Biochemist: The target is the YcgL domain-containing protein Ssed_2518, from Gammaproteobacteria: MICAVYKSRRKVDSYLFVEKRNVFERVPDALMKMFGEPDLVMMLPLMKRDHLGFADINKVKSELAEKGYYLQLPPPKVNLLEQHKLEIGYSRD

The starting design is an 86-residue minibinder: MSIEEKIKILRKEIKKARKEAKKFGKEDREQFELIADILIWAIKQGAMPSLRDVREFFGGFSPKVLKLAVKAYKKAIEKIEELENQ

Backbone model:
Amino acid sequence: MICAVYKSRRKVDSYLFVEKRNVFERVPDALMKMFGEPDLVMMLPLMKRDHLGFADINKVKSELAEKGYYLQLPPPKVNLLEQHKLEIGYSRD
Amino acid sequence: MSIEEKIKILRKEIKKARKEAKKFGKEDREQFELIADILIWAIKQGAMPSLRDVREFFGGFSPKVLKLAVKAYKKAIEKIEELENQ
């Protein structure tokens, strides 16, 4: 199985996986509006083996089979360095 | 710059890295070649994944394989970007 991976210009570090290049008909219109114009990143072989290298390959496969797309969002931003400076102080060798 | 020229640059850096990958075990060499094939295929499609994209999608590979592939790809995209900015 080969899928197409797209990147969003609007949503930094967001990726949209679809079953076939240039086929977005199974992607909800609201999602496409939020995602914006998709930029192709790569074509990705989804093989039987779990060691293909990216995290959650089985989740990607199941979502593609069920919904025809998989949306990967970055984790929420957390400024741990700034928060750390405020709370702990700065003695460091 | 044409797609063919970009592929030529990437193949050259991959060839250099393949010499280093000869020291790896069989599974690691196969992982390296898979990453290389996917990157070449992306360029053929008119895409140019960033180093961040590469680390995201190949992060589960052997660390030494990923390090070598990233090194080769980084050199290739830096050269491509340099030539396109002339």

Where do they meet?

Structural biologist: The binder's second and third helices and adjoining loops cover target strands bearing Val5, Lys7, Tyr15, Phe17 and the hydrophobic stretch from Leu40 to Pro45. Target loops add Asp13, Arg21 and Leu52 through Phe54. These structures and every shift in binding are computed predictions, not measurements.

Biochemist: What does Ile38Met do in the binder's second helix?

Structural biologist: Ile38 rests against the target's Met42, Leu44 and Pro45. The change is predicted to be harmful, so the start remains our working design. The mutant has no reliable placement; perhaps flexible methionine fills this patch less snugly than branched isoleucine.

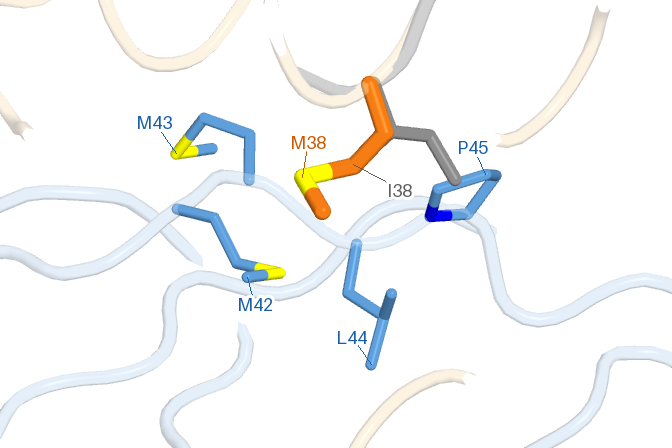
Ile38Met is overlaid on the earlier pose, with the old side chain gray, the new one orange and target residues Met42 through Pro45 blue. Only one of the repeated predictions is pictured each time, with dashes for its possible hydrogen bonds; the discussion ignores those that don't recur across predictions.

Biochemist: And Leu34Tyr, a turn earlier?

Structural biologist: Leu34 touches the target's Leu52. This mutant is superior by the score and becomes the working design. Tyr34 lies against target Pro45 and Arg49 and hydrogen-bonds to the Pro45 backbone. Its longer reach and hydroxyl probably supply an anchor that leucine cannot.

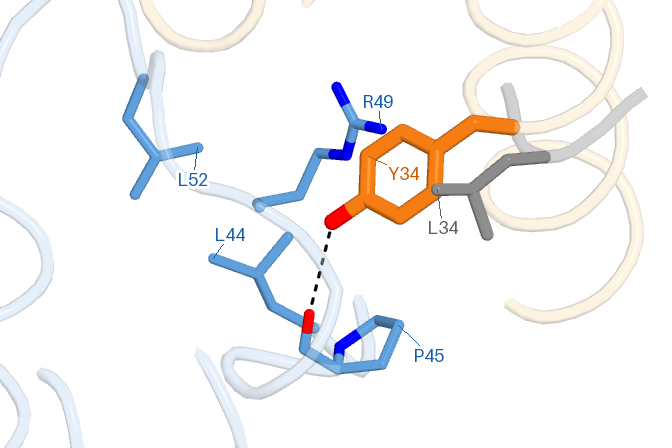
Leu34Tyr is shown with target Leu44, Pro45, Arg49 and Leu52.

Biochemist: What about Phe57Val in the third helix?

Structural biologist: Phe57 sits in a pocket of target Val5, Tyr15, Phe17, Met42 and Phe54. The change is predicted to be harmless, but brings no gain and is not kept. Valine reaches only Tyr15 and Met42. Some packing is lost elsewhere too, but binder Tyr34 and Phe58 pick up target Leu44, and binder Phe61 meets Phe54, which may compensate.

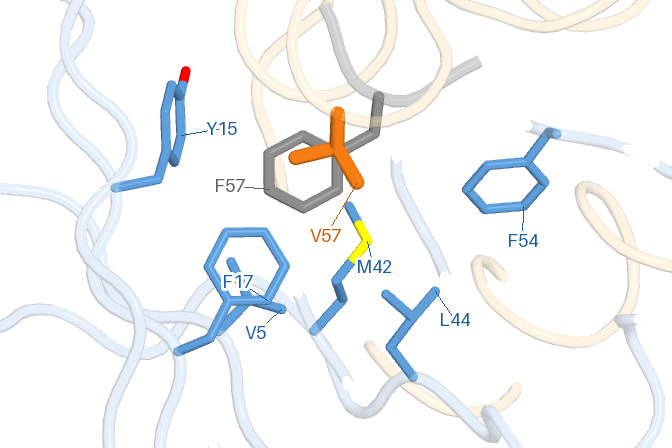
Phe57Val appears among target Val5, Tyr15, Phe17, Met42 and Phe54.

Biochemist: How does Phe57Tyr compare?

Structural biologist: It adds a hydroxyl to the ring in that same pocket, and is predicted to be very harmful. No dependable bound arrangement emerges. I suspect the largely greasy pocket offers the hydroxyl neither room nor a well-placed partner.

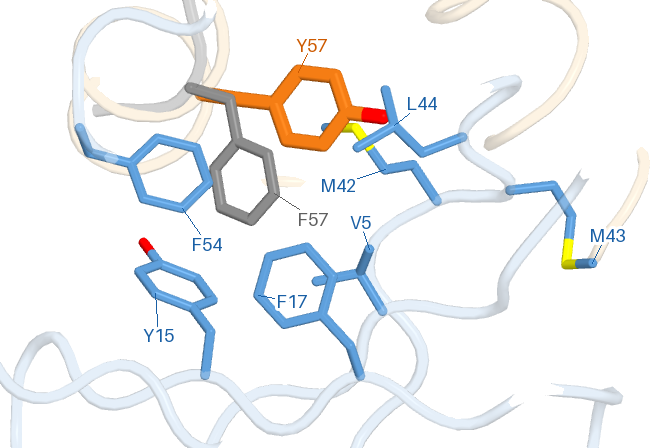
Phe57Tyr is laid onto the earlier pose beside target Val5, Tyr15, Phe17, Met42 and Phe54.

Biochemist: And Ile38Tyr, back on the second helix?

Structural biologist: In the working design, Ile38 contacts target Met42 and Pro45. The mutant is far inferior by the score, and its position on the target is uncertain. Taken with methionine, this suggests that the spot suits a compact side chain better than a longer one.

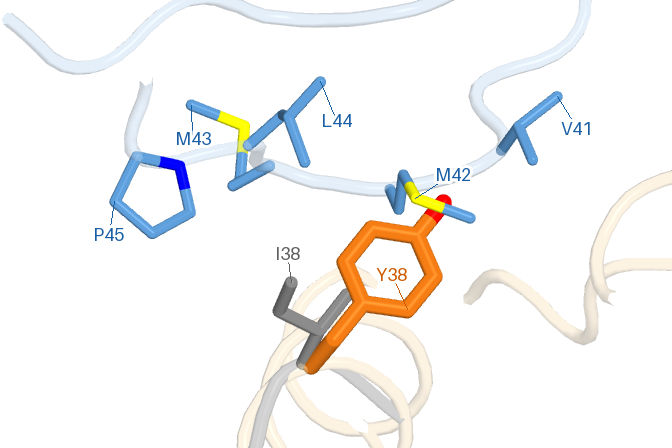
Ile38Tyr is superimposed on the earlier pose along target Val41 through Pro45.

Biochemist: What happens with Trp41Tyr and Asp53Leu together?

Structural biologist: Trp41, on the second helix, leans on target Ile2 and Met43. Asp53, on the third, forms a salt bridge with target Lys7, hydrogen-bonds to Tyr15 and touches Val41. The pair is predicted to be very harmful, leaving no trustworthy contacts to inspect. Leucine cannot make aspartate's polar bonds, a plausible cause, but the two changes are not separated here.

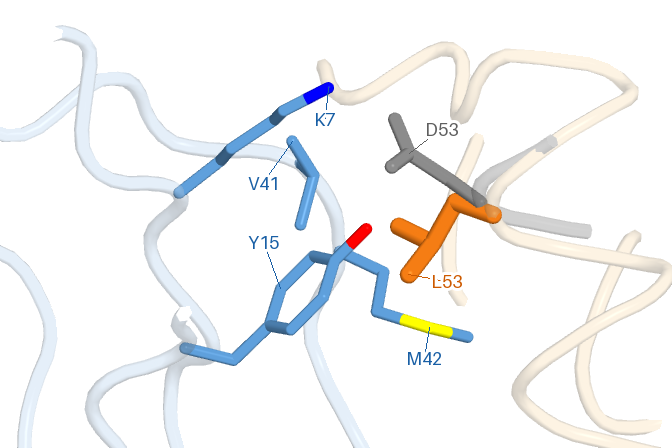
Asp53Leu is shown with target Lys7, Tyr15, Val41 and Met42.

Biochemist: What does Phe57Leu give?

Structural biologist: Phe57 still occupies the pocket around target Tyr15 and Met42. Leucine is predicted to be helpful and joins Tyr34 in the working design. It gives up target Phe17 but retains Val5, Tyr15, Met42 and Phe54. Nearby, binder Phe61 settles against target Gly53, while binder Glu56 comes close to the likewise negative target Asp13. Leucine may fill the pocket better than valine while fitting more easily than a rigid ring.

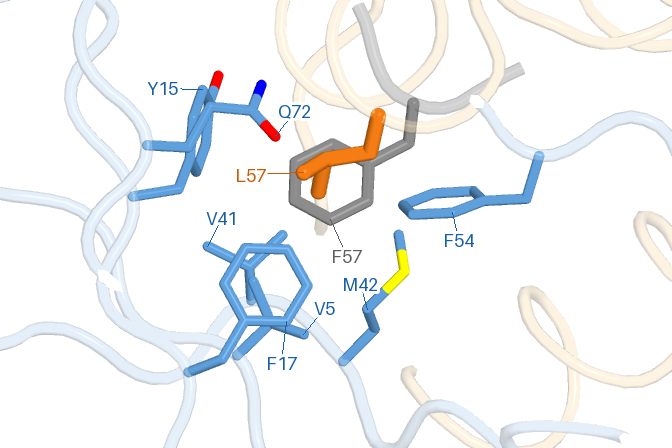
Phe57Leu is drawn amid target Val5, Tyr15, Phe17, Met42 and Phe54.

Biochemist: How about Ala47Glu with Arg52Ala?

Structural biologist: Ala47, in the loop between the two helices, nestles against target Leu40 and Val41. Arg52, on the third helix, makes a salt bridge to target Asp13. By the score this mutant is far inferior, and it cannot be placed with confidence. A charge against hydrophobic residues, the missing salt bridge, or both could be responsible.

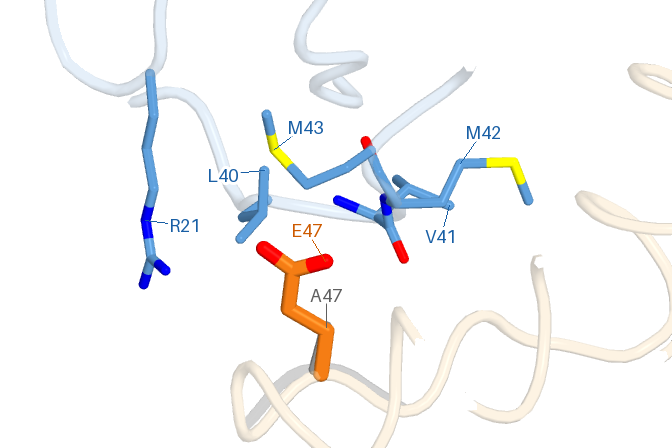
Ala47Glu is overlaid on the earlier pose near target Arg21 and Leu40 through Met43.

Biochemist: And Gln45Asp, near the end of the second helix?

Structural biologist: Gln45 hydrogen-bonds with target Arg21, partly through backbone. Aspartate is predicted to be harmless but no better, so glutamine stays. The mutant keeps the backbone bond and forms a salt bridge to Arg21, while binder Trp41 loses target Ile2 and Met43. The gains and losses may cancel.

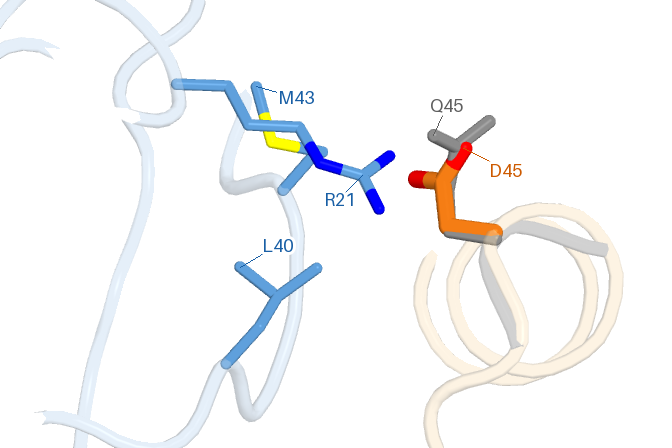
Gln45Asp appears beside target Arg21, Leu40 and Met43.

Biochemist: What does Asp53Ser do on its own?

Structural biologist: Asp53 links target Lys7 and Tyr15 while resting on Val41. Serine is predicted to be very harmful, and the modelled complex is unreliable. Although it can hydrogen-bond, serine is short and uncharged, so it probably cannot serve both polar partners.

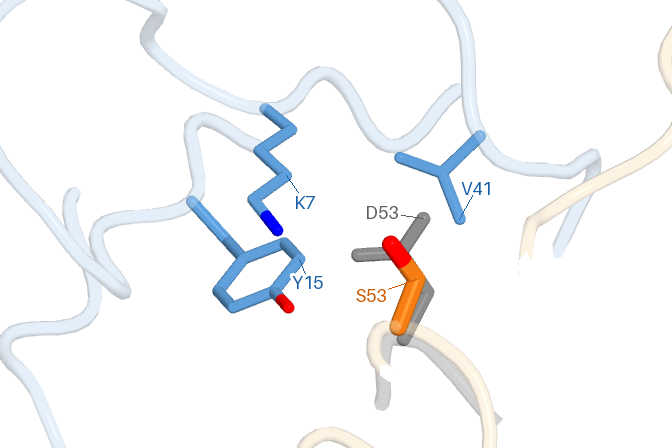
Asp53Ser is shown with target Lys7, Tyr15 and Val41.

Biochemist: And a longer polar residue, Asp53Gln?

Structural biologist: This replaces the same link to target Lys7 and Tyr15, and the mutant is far inferior by the score. No convincing pose results. Glutamine has reach but no charge, which suggests that polarity alone is insufficient.

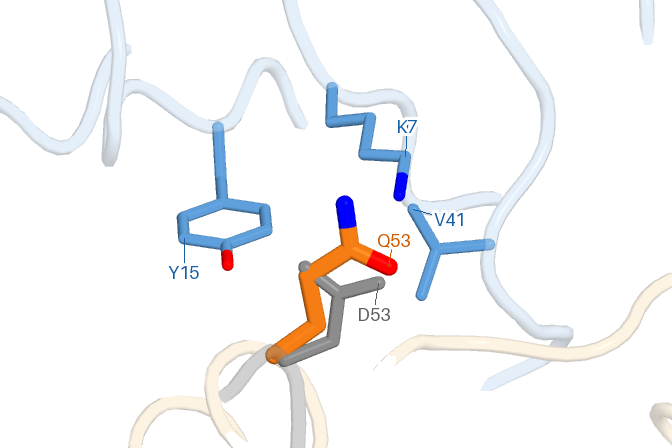
Asp53Gln is laid onto the earlier pose by target Lys7, Tyr15 and Val41.

Biochemist: What about Asp53Ile?

Structural biologist: Besides its polar bonds, Asp53 presses against target Tyr15 and Val41. Isoleucine is predicted to be very harmful, with no settled placement. Any hydrophobic contact it offers seems a poor exchange for leaving target Lys7 without its partner.

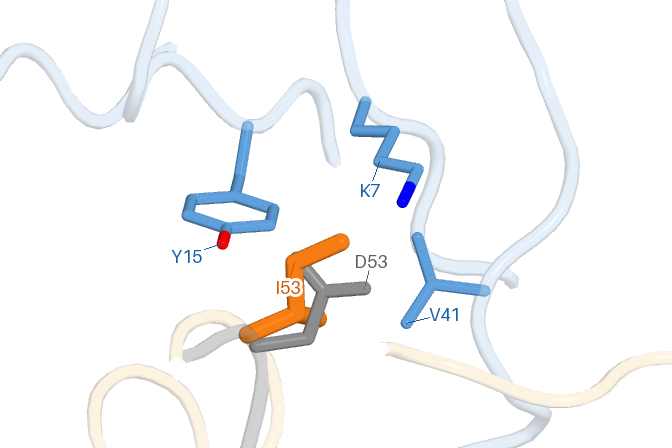
Asp53Ile is superimposed on the earlier pose with target Lys7, Tyr15 and Val41.

Biochemist: And Asp53His?

Structural biologist: Here a ring replaces the carboxylate facing target Lys7 and Tyr15. The mutant is again far inferior by the score, its contacts uncertain. Histidine is bulkier and mostly neutral, so every replacement tried here is consistent with a need for a small, negative side chain.

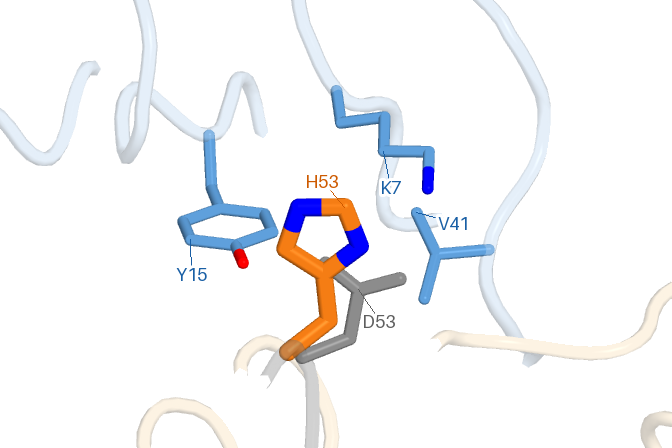
Asp53His is overlaid on the earlier pose next to target Lys7, Tyr15 and Val41.

Biochemist: How does Ala42Ile fare in the second helix?

Structural biologist: The binder's Ala42 lies against the target's Met42. Enlarging it is predicted to be very harmful, and no credible docking remains. There is probably room for little more than a methyl group, so isoleucine would prop the helix away from the strand.

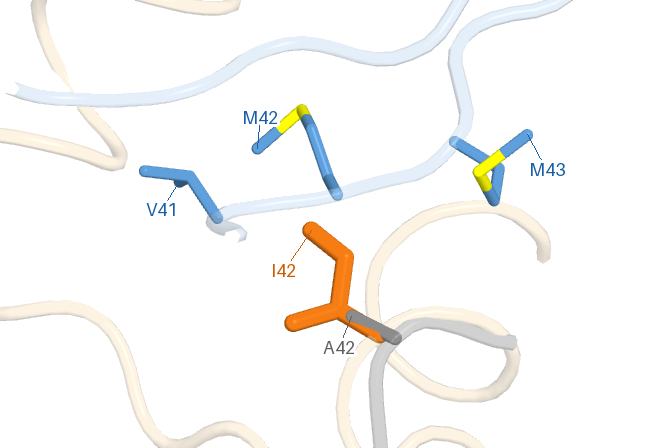
Ala42Ile is laid onto the earlier pose against target Val41, Met42 and Met43.

Biochemist: What about Ala47Arg?

Structural biologist: Ala47 is the loop residue on target Leu40 and Val41. This mutant is far inferior by the score. Arginine hydrogen-bonds to the Leu40 backbone and touches Met42, but the binder shifts. It gains contacts at target Leu52 and Phe54, while its Tyr34 loses packing with Pro45 and its Gln45 loses the bonds to Arg21. Accommodating the long side chain apparently costs more than the new contacts return.

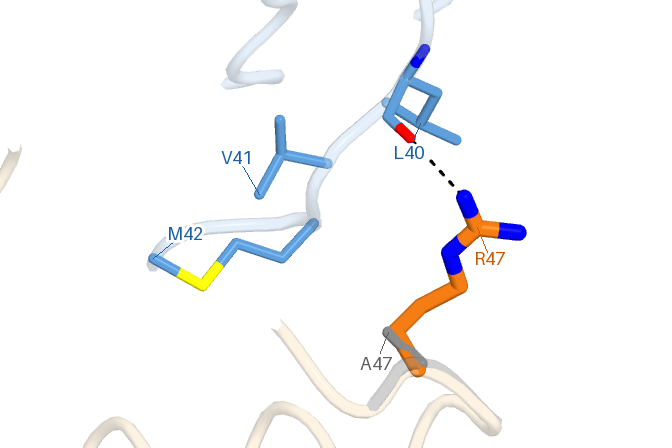
Ala47Arg is shown with target Leu40, Val41 and Met42, the old binder laid onto the new pose.

Biochemist: And Phe61Val, in the loop after the third helix?

Structural biologist: Phe61 touches target Leu52 and Gly53, with a backbone-to-backbone hydrogen bond to the latter. The change is predicted to be harmless, though without benefit, and is not carried forward. Valine keeps only the Leu52 contact, suggesting that neither the ring nor that bond is essential.

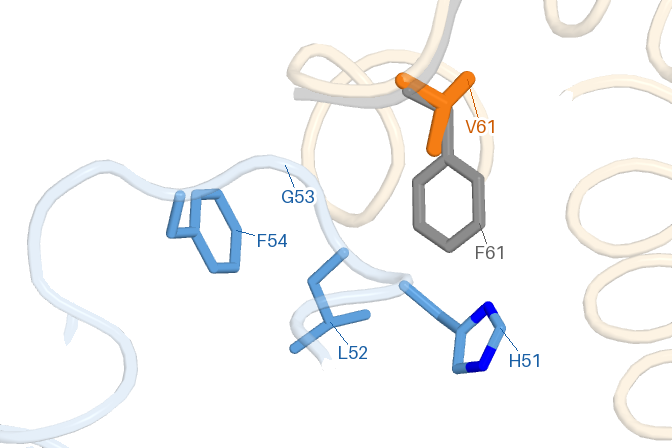
Phe61Val appears alongside target His51 through Phe54.

Biochemist: What do Trp41Asp and Glu56Arg do together?

Structural biologist: Trp41 covers target Ile2, Met43 and Pro45. Glu56, on the third helix, rests on target Tyr15, close to Asp13. The pair is predicted to be helpful, and both enter the working design. Asp41 only grazes Met43, whereas Arg56 hydrogen-bonds to the backbones of target Asp13 and Leu73 and lies against Tyr15 and Pro75. Binder Tyr34 also gains target Leu44. Trading charge repulsion for hydrogen bonds may outweigh the lost tryptophan packing, but neither change can be credited alone.

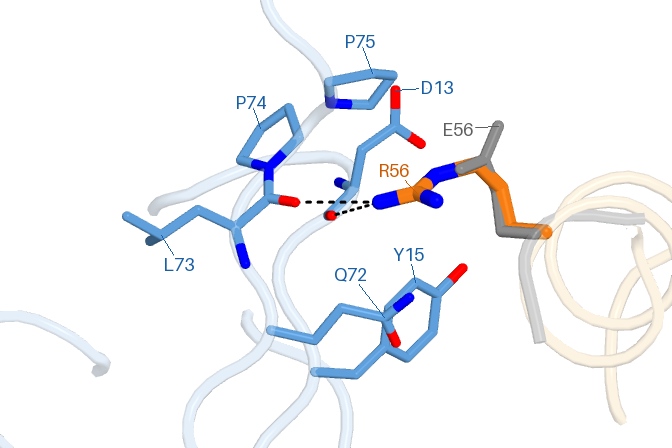
Glu56Arg is drawn with target Asp13, Tyr15 and Gln72 through Pro75.

Biochemist: Which design comes out best overall?

Structural biologist: The one carrying Leu34Tyr, Trp41Asp, Glu56Arg and Phe57Leu. It is far superior to the start by the score, and its interface is predicted with confidence. Its sequence is: MSIEEKIKILRKEIKKARKEAKKFGKEDREQFEYIADILIDAIKQGAMPSLRDVRRLFGGFSPKVLKLAVKAYKKAIEKIEELENQ

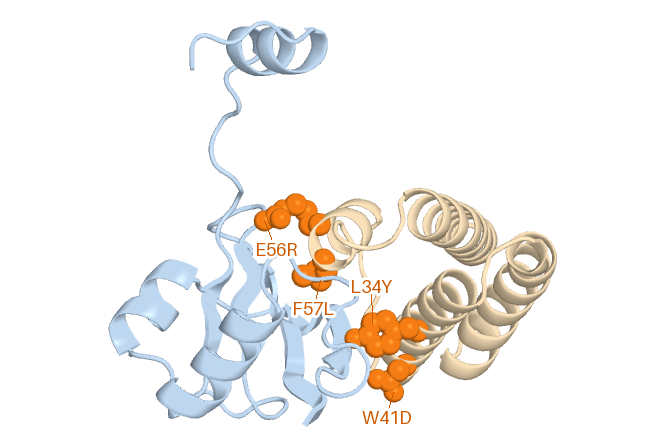
The final complex shows the target in pale blue and the binder in pale orange, with side chains that differ from the start as orange spheres.

Biochemist: So what does this target want from a binder?

Structural biologist: The predictions favor closely fitted hydrophobic residues around the target's Met42. On the binder, that means compact Ile38, small alanines at 42 and 47, and leucine at 57, with Pro49 and Phe58 adding packing that no mutant tests.

They also favor polar anchors around that patch, above all binder Asp53 facing target Lys7 and Tyr15. Binder Tyr34 reaches the target backbone at Pro45, and either glutamine or aspartate at 45 serves target Arg21. The best design sets Arg52 and Arg56 near target Asp13 and does without Trp41, although the evidence for those positions comes only from paired changes. Binder position 61 tolerates a smaller hydrophobic residue.

The predictions argue against replacing the binder's Asp53, lengthening its side chain at 38, adding bulk at 42 or 47, and putting tyrosine at 57.